Target, the Defence against restriction A C-terminal domain-containing protein of Porcincola intestinalis (possibly one domain of it): MNRYYSILRPVSISTFPDRIHITRFRNYDYQTEVPEIQRAAWGYFETPDKLTEQECYRYDLVEGAKRLEEDECD

Starting binder, a 122-residue nanobody: QVQLQESGGGLVQPGGSLRLSCSASGSIRSVNLMGWYRQALGKQRELVANILPNGGTKYIDSVKGRFTISRDNAKNMVYLQMNSLKPEDTAVYFCNAYIEAASRGGEYTRYWGQGTQVTVSS

Co-folded model of the target and the binder:
């Protein structure tokens, strides 16, 4: 599972192209420092899809560390 | 636990109408984007329409002017009114929603219904 942090605005699922299959998302209450990307973000989403560098640039996303998908309850 | 349940599918003649309904049930704190997807035999599942909590909508071009998505936030329901149906609309229609379960504050997970068959044939 791939995680992408939204660095300029909260996650708005409907703004992403349909080919990006978002499985989870979270928005923080305010811009929050994220150590794994060494910058602040407004939230994140997760997808099995690998986004290109162009897609990350276009949507103001920074790729985080890979996530395991086997447990959704925590 | 959270579940989505569709209803309202069936067999209809070309030019006819159907109304699909979907209810979200379980331990739900909030519901974000809701929508309808469809999958025709031998094809990949495709978006049909989605709707934000504030009522903002998106449709694929092939259904614009014929299909209308709506939601009832108090009941956690989403609806798809399908008018002027064509044979190419024949598919299994799936309800979709991003739901914050009561046990998971802040995070939304994507849920799918089981699907309801819509068949448009003379």
């Amino acid at each position: 599972m791939n995680r992408y942090y939204s660095i300029l605005r909260p996650v708005s699922i409907s703004t992403f192209p349909d080919r990006i299959h978002i499985t989870r998302f979270r928005n923080y209450d305010y811009q929050t420092e994220v150590p794994e990307i060494q910058r602040a973000a407004w939230g994140y989403f997760e997808t099995p899809d690998k986004l290109t560098e162009q897609e990350c640039y276009r949507y103001d996303l920074v790729e985080g560390a890979k996530r395991l998908e086997e447990d959704e309850c925590d | 636990q959270v579940q989505l349940q569709e209803s309202g599918g069936g067999l209809v003649q070309p030019g006819g109408s159907l109304r699909l309904s979907c209810s979200a049930s379980g331990s739900i704190r909030s519901v974000n984007l809701m929508g309808w997807y469809r999958q025709a035999l031998g094809k990949q599942r495709e978006l049909v329409a989605n709707i934000l909590p504030n009522g903002g909508t998106k449709y694929i071009d092939s259904v614009k002017g014929r299909f209308t998505i709506s939601r009832d936030n108090a009941k956690n329901m989403v609806y798809l009114q399908m008018n002027s149906l064509k044979p190419e609309d024949t598919a299994v229609y799936f309800c979709n929603a991003y739901i914050e379960a009561a046990s998971r504050g802040g995070e939304y997970t994507r849920y799918w219904g089981q699907g309801t068959q819509v068949t448009v044939s003379s």

The site centres on a target strand, Thr23 to Arg26, with Ile13, Ser14, Asp18, Ile22 and Tyr44 nearby. The binder's CDR3 loop lies along this strand, making backbone hydrogen bonds to it. Numbering is sequential along each chain and follows no antibody scheme. All structures and effects here come from structure prediction, and no binding has been measured. Each mutant is built on the incumbent, the best design so far, and compared with it.

## Y98W+Y108P

Binder Tyr98 rests against target Ile13, Ile22 and Phe25 and hydrogen-bonds to the Ile22 backbone, while binder Tyr108 meets Phe25 through both ring and backbone. The predicted effect on binding is strongly detrimental. No reliable pose emerges. Proline cannot donate a backbone hydrogen bond and tryptophan may be too bulky, so either could be responsible.

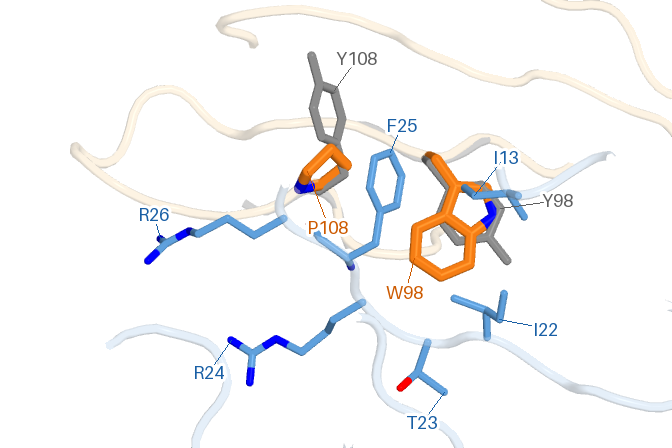
Y98W+Y108P is overlaid on the earlier pose, with old side chains gray, new ones orange, and target residues including Ile13, Ile22 and Phe25 blue. Only one of the repeated predictions is pictured each time, with dashes for its possible hydrogen bonds; a bond that most other predictions lack is treated as absent in the text.

## R104S+G105D

Binder Arg104 sits near the like-charged target Arg24, and binder Gly105 hydrogen-bonds through its backbone to target Arg26. Predicted binding goes up, and both substitutions are kept. Ser104 makes no lasting contact, while Asp105 retains the backbone bond. A more negative loop probably suits these two target arginines.

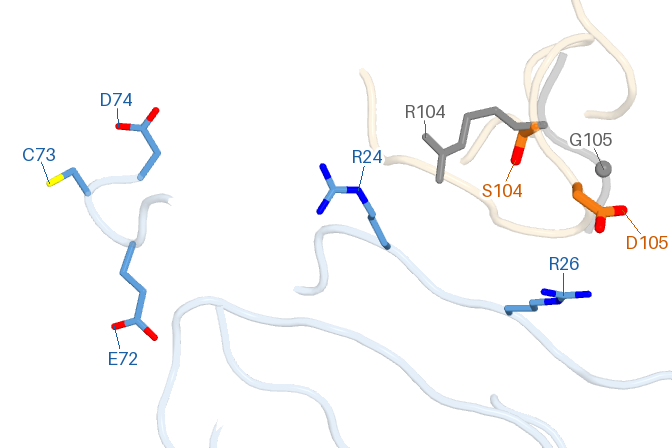
R104S+G105D is shown with target Arg24 and Arg26.

## Y98K+Y108W

Both binder tyrosines contact target Phe25. Were the binder to take on these substitutions, the expected result would be a large loss of binding. The mutant cannot be placed with confidence. Lysine may bury a charge among nonpolar groups, and tryptophan may crowd the strand.

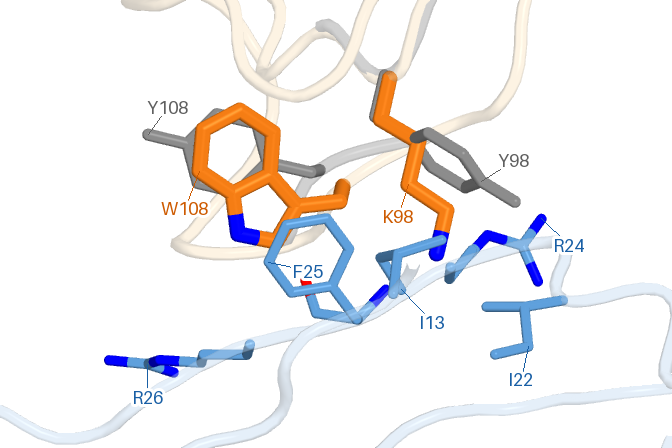
Y98K+Y108W is overlaid on the earlier pose beside target Ile13, Ile22 and Phe25.

## K58H+Y108E

Binder Lys58, in CDR2, grazes target Ser14 and Asp18, and Tyr108 lies against target Phe25. The computed result is a loss relative to the incumbent. His58 has no stable contact. Glu108 keeps the Phe25 contacts, but binder Thr109 leaves target Arg24. A carboxylate may be a poor partner for a phenyl ring.

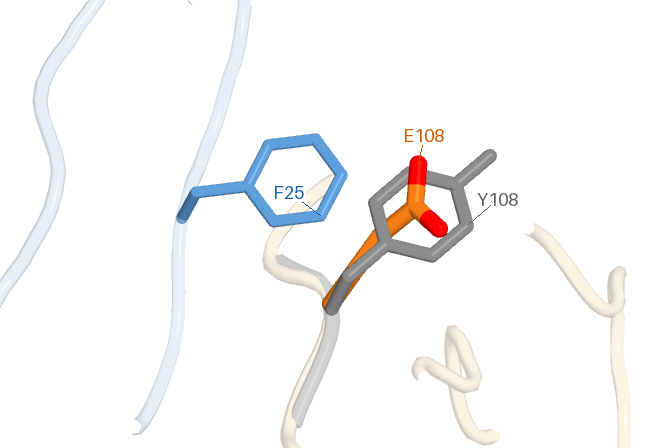
Y108E is shown with target Phe25.

## G106I+Y108F

Binder Gly106 only brushes target Phe25 and Arg26, while Tyr108 pairs with the strand at Phe25. The modelled effect on binding is severely detrimental. Ile106 reaches Arg26 and Phe108 keeps the tyrosine's contacts, but binder Asp105 loses its bond to Arg26. The loop may need glycine's flexibility, though the two substitutions are not separated here.

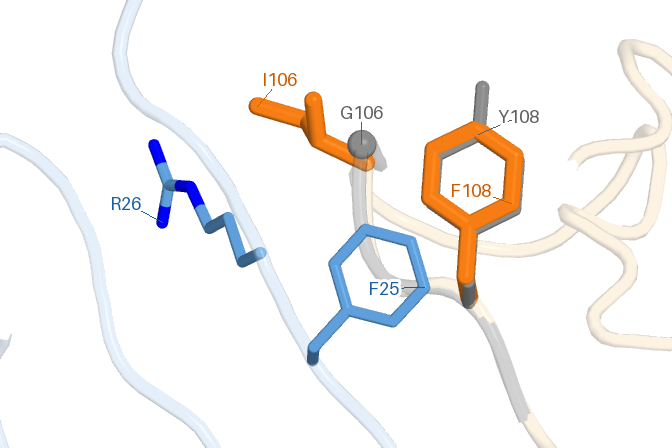
G106I+Y108F is shown with target Phe25 and Arg26.

## Y98G+G106S

Binder Tyr98 covers the target's nonpolar patch of Ile13, Ile22 and Phe25, and Gly106 skims the strand. Predicted binding falls sharply. There is no dependable pose, plausibly because removing the ring leaves that patch uncovered, although serine may also disturb the loop.

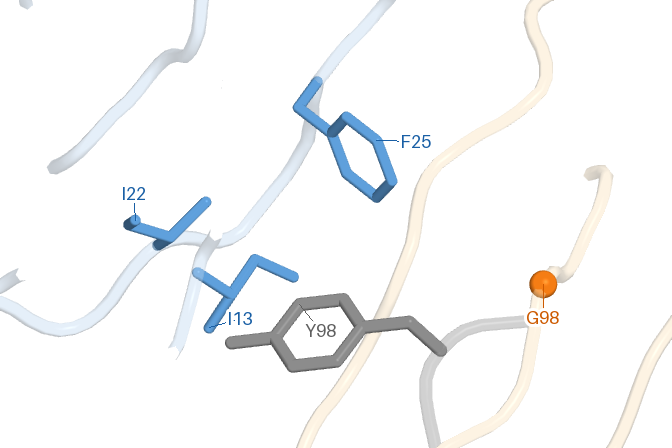
Y98G is shown with target Ile13, Ile22 and Phe25.

## Y108F+R110K

Binder Tyr108 and Arg110 pair backbone to backbone with target Phe25 and Thr23, respectively. With these substitutions, binding would be expected to stay about the same, so the incumbent stands. Both pairings survive, and Lys110 adds a hydrogen bond to the target's Ile22 backbone. Conservative changes seem to leave the strand pairing intact.

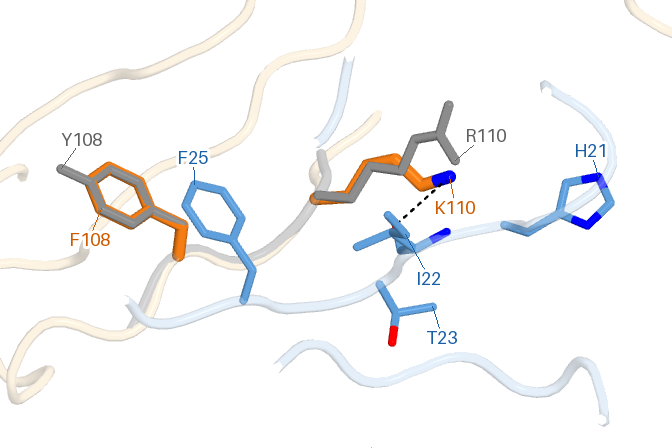
Y108F+R110K is shown with target Ile22, Thr23 and Phe25.

## N32D+E107L

Binder Asn32, in CDR1, touches target Phe25. Binder Glu107 forms a salt bridge with target Arg24 and a hydrogen bond with target Tyr44, but lies near the target's acidic Glu46. The computed result is a gain in binding, and this mutant becomes the incumbent. Asp32 still touches Phe25, while Leu107 lies against target Arg24 and Arg26. Nonpolar contact with the arginine stems and relief of repulsion may outweigh the lost polar bonds, though Asp32 could also contribute.

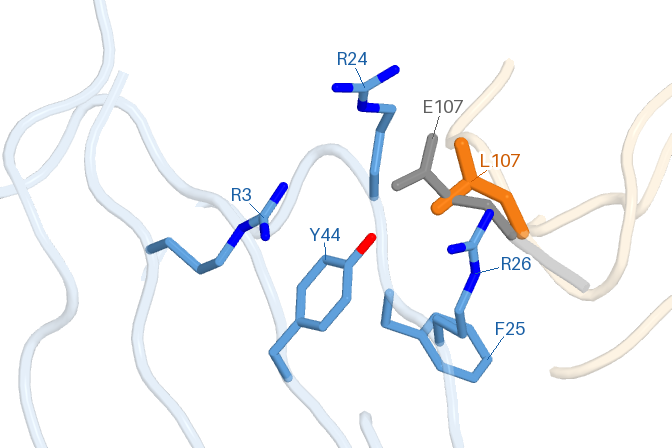
E107L is shown with target Arg24, Arg26 and Tyr44.

## Y98H+Y108R

Binder Tyr98 spans the nonpolar patch, sharing target Phe25 with Tyr108. The predicted effect on binding is very unfavorable. His98 keeps the hydrogen bond to target Ile22 but no longer packs against that residue, and Arg108 retains the Phe25 contacts. A smaller, more polar ring and extra positive charge near a basic strand could both hurt.

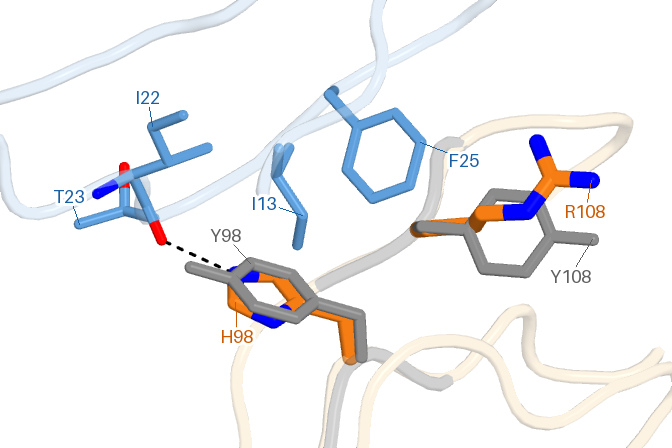
Y98H+Y108R is shown with target Ile13, Ile22 and Phe25.

## D105N+L107Y

Binder Asp105 bonds to target Arg26, and Leu107 contacts both target arginines. Modelled binding drops steeply. Tyr107 adds hydrogen bonds to target Arg26 and Tyr44, yet Asn105 loses the backbone bond and binder Thr109 leaves target Arg24. The larger ring may displace the loop, and the lost negative charge may matter too.

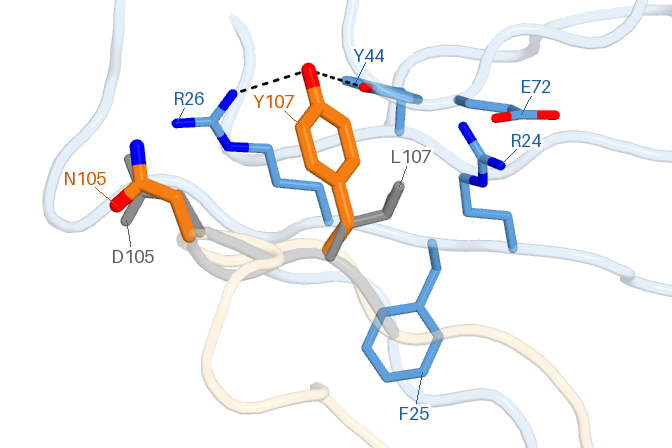
D105N+L107Y is shown with target Arg24, Arg26 and Tyr44.

## L33R+Y98G

Binder Leu33, in CDR1, contacts target Ile13 and Ser14, beside the patch that Tyr98 covers. Were the binder to adopt this pair, a major loss of binding would be expected. No trustworthy pose results, probably because both nonpolar partners of Ile13 are gone.

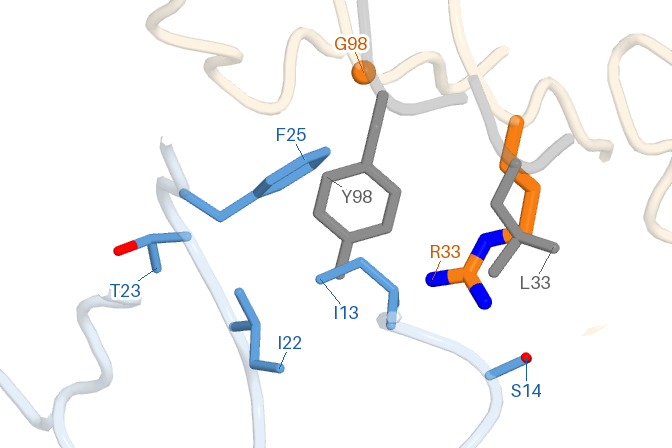
L33R+Y98G is shown with target Ile13, Ser14, Ile22 and Phe25.

## L52D+N54G

In the binder's CDR2, Leu52 scarcely reaches target Ser14, and Asn54 has no persistent contact. The predicted result is a gain over the incumbent, and both substitutions carry forward. Neither new residue steadily touches the target, so the contacts do not explain the gain.

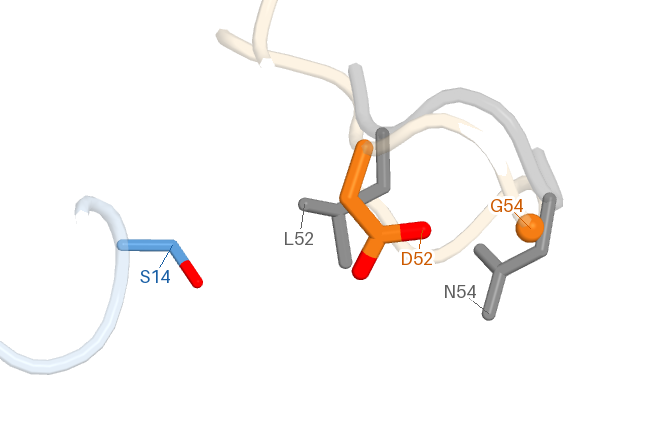
L52D+N54G is shown with target Ser14.

## Y98F+Y108F

Both binder tyrosines touch target Phe25, and Tyr98 also hydrogen-bonds to target Ile22. The computed effect on binding is about neutral, leaving the incumbent in place. Phe98 loses that bond but covers the patch and reaches target Thr23, while binder Arg110 gains a bond to the Ile22 backbone. Phe108 keeps the old contacts. The rings appear to matter more than the hydroxyls.

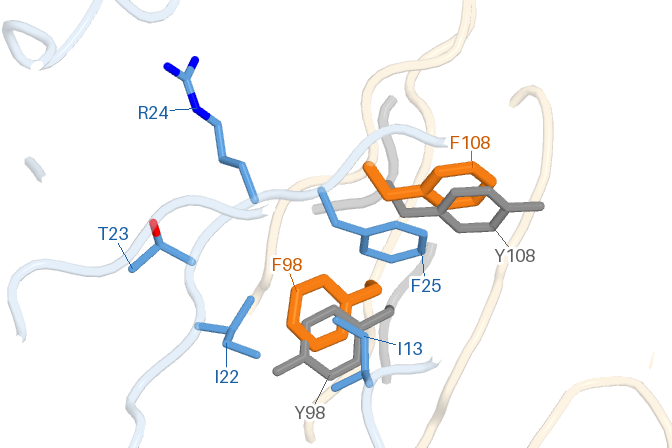
Y98F+Y108F is shown with target Ile13, Ile22, Thr23 and Phe25.

## L107A+Y108F

Binder Leu107 spans target Arg24 and Arg26, and Tyr108 meets the intervening Phe25. Predicted binding goes down. Phe108 holds its contacts, but Ala107 reaches only Arg24, from which binder Thr109 withdraws. Alanine may be too short, given that Y108F also appears in neutral mutants.

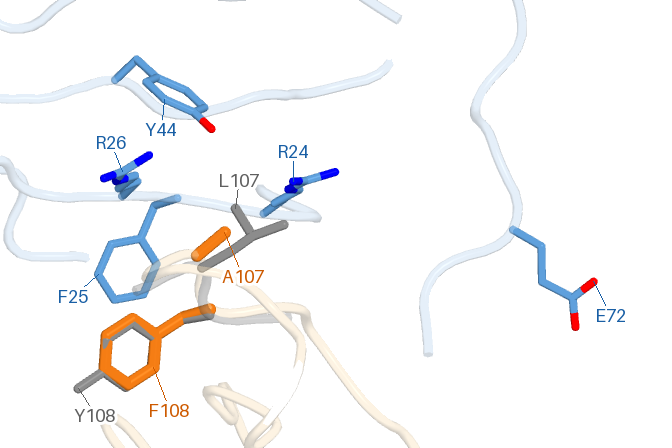
L107A+Y108F is shown with target Arg24, Phe25 and Arg26.

## D105N+Y108G

Binder Asp105 and Tyr108 make backbone hydrogen bonds to target Arg26 and Phe25, respectively. Taking on this pair would bring a large predicted loss of binding. Both bonds persist, but Gly108 cannot cover Phe25, binder Asp32 shifts from Phe25 to target Ile13, and binder Arg110 detaches from target Thr23. A side chain at 108 may brace the pairing, though the charge lost at 105 could also count.

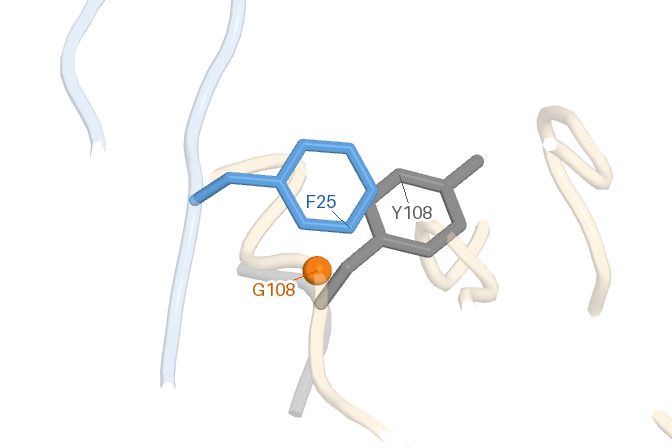
Y108G is shown with target Phe25.

## K58N+Y108F

Binder Lys58 lightly touches target Ser14 and Phe16, and Tyr108 rests on target Phe25. The modelled result is near parity with the incumbent, which stays. Asn58 grazes Ser14, Phe108 preserves the old contacts, and binder Tyr37 now meets target Asp18. Position 58 seems peripheral.

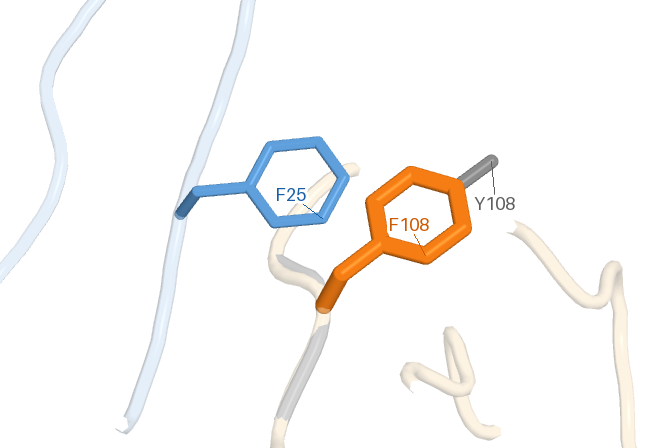
Y108F is shown with target Phe25.

## D32M+Y108F

Binder Asp32 and Tyr108 both lie against target Phe25. The predicted effect on binding is detrimental. Both new residues keep those contacts, so the loss has no visible cause. A small or acidic residue may be preferred at 32.

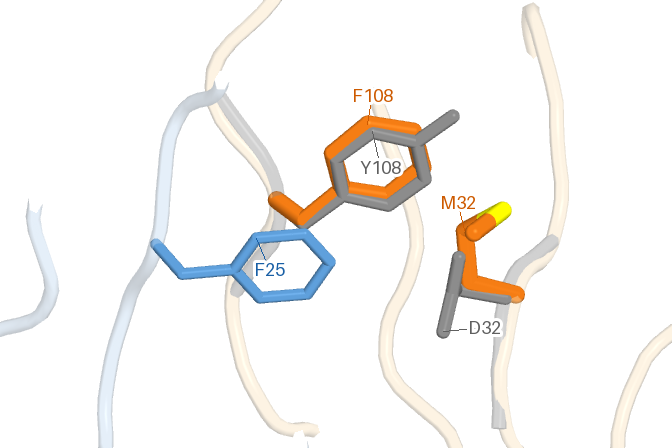
D32M+Y108F is shown with target Phe25.

## D105E+G106Y

Binder Asp105 bonds to target Arg26, which Gly106 just brushes. Computed binding goes down. Tyr106 now leans on Arg26, but Glu105 has no steady contact and binder Leu107 loses its hold on that arginine. The added bulk probably reshapes the turn.

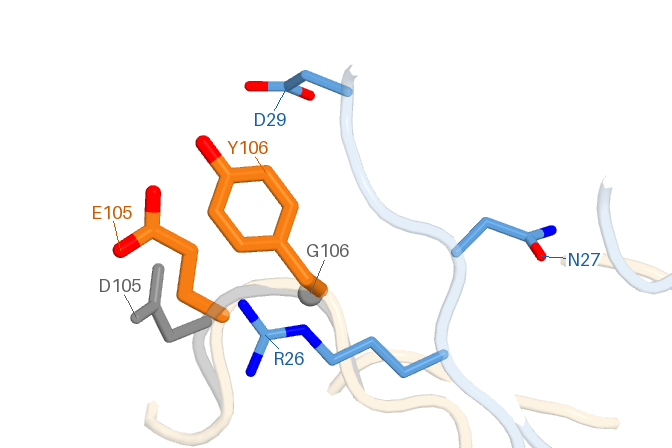
D105E+G106Y is shown with target Arg26, Asn27 and Asp29.

## The resulting design

The best design carries N32D+L52D+N54G+R104S+G105D+E107L. It is predicted to bind far better than the starting nanobody, with a confidently modelled interface.

Its sequence: QVQLQESGGGLVQPGGSLRLSCSASGSIRSVDLMGWYRQALGKQRELVANIDPGGGTKYIDSVKGRFTISRDNAKNMVYLQMNSLKPEDTAVYFCNAYIEAASSDGLYTRYWGQGTQVTVSS

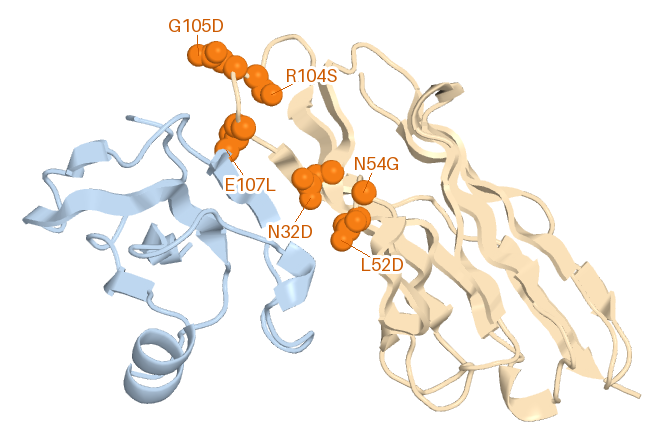
The whole complex shows the target in pale blue and the binder in pale orange, with side chains that differ from the start as orange spheres.

## What this target wants

The predictions favor a CDR3 that pairs with the target strand, through the backbones of binder 108 and 110 to target Phe25 and Thr23, and through the backbone of binder 105 to target Arg26. They favor tyrosine or phenylalanine at binder 98 and 108 to cover the nonpolar patch, with binder Leu33 alongside.

Near the target's arginines, the preferred loop has serine at 104, aspartate at 105, glycine at 106 and a medium nonpolar side chain, leucine, at 107. Binder Asp32, Asp52 and Gly54 also belong to favored pairs, though no substitution is tested alone.

The poorer predictions involve small or charged residues at 98 or 108, tryptophan at either, proline at 108, bulk at 106, and alanine or tyrosine at 107. New side-chain contacts are best avoided when they come at the expense of the loop's backbone hydrogen bonds.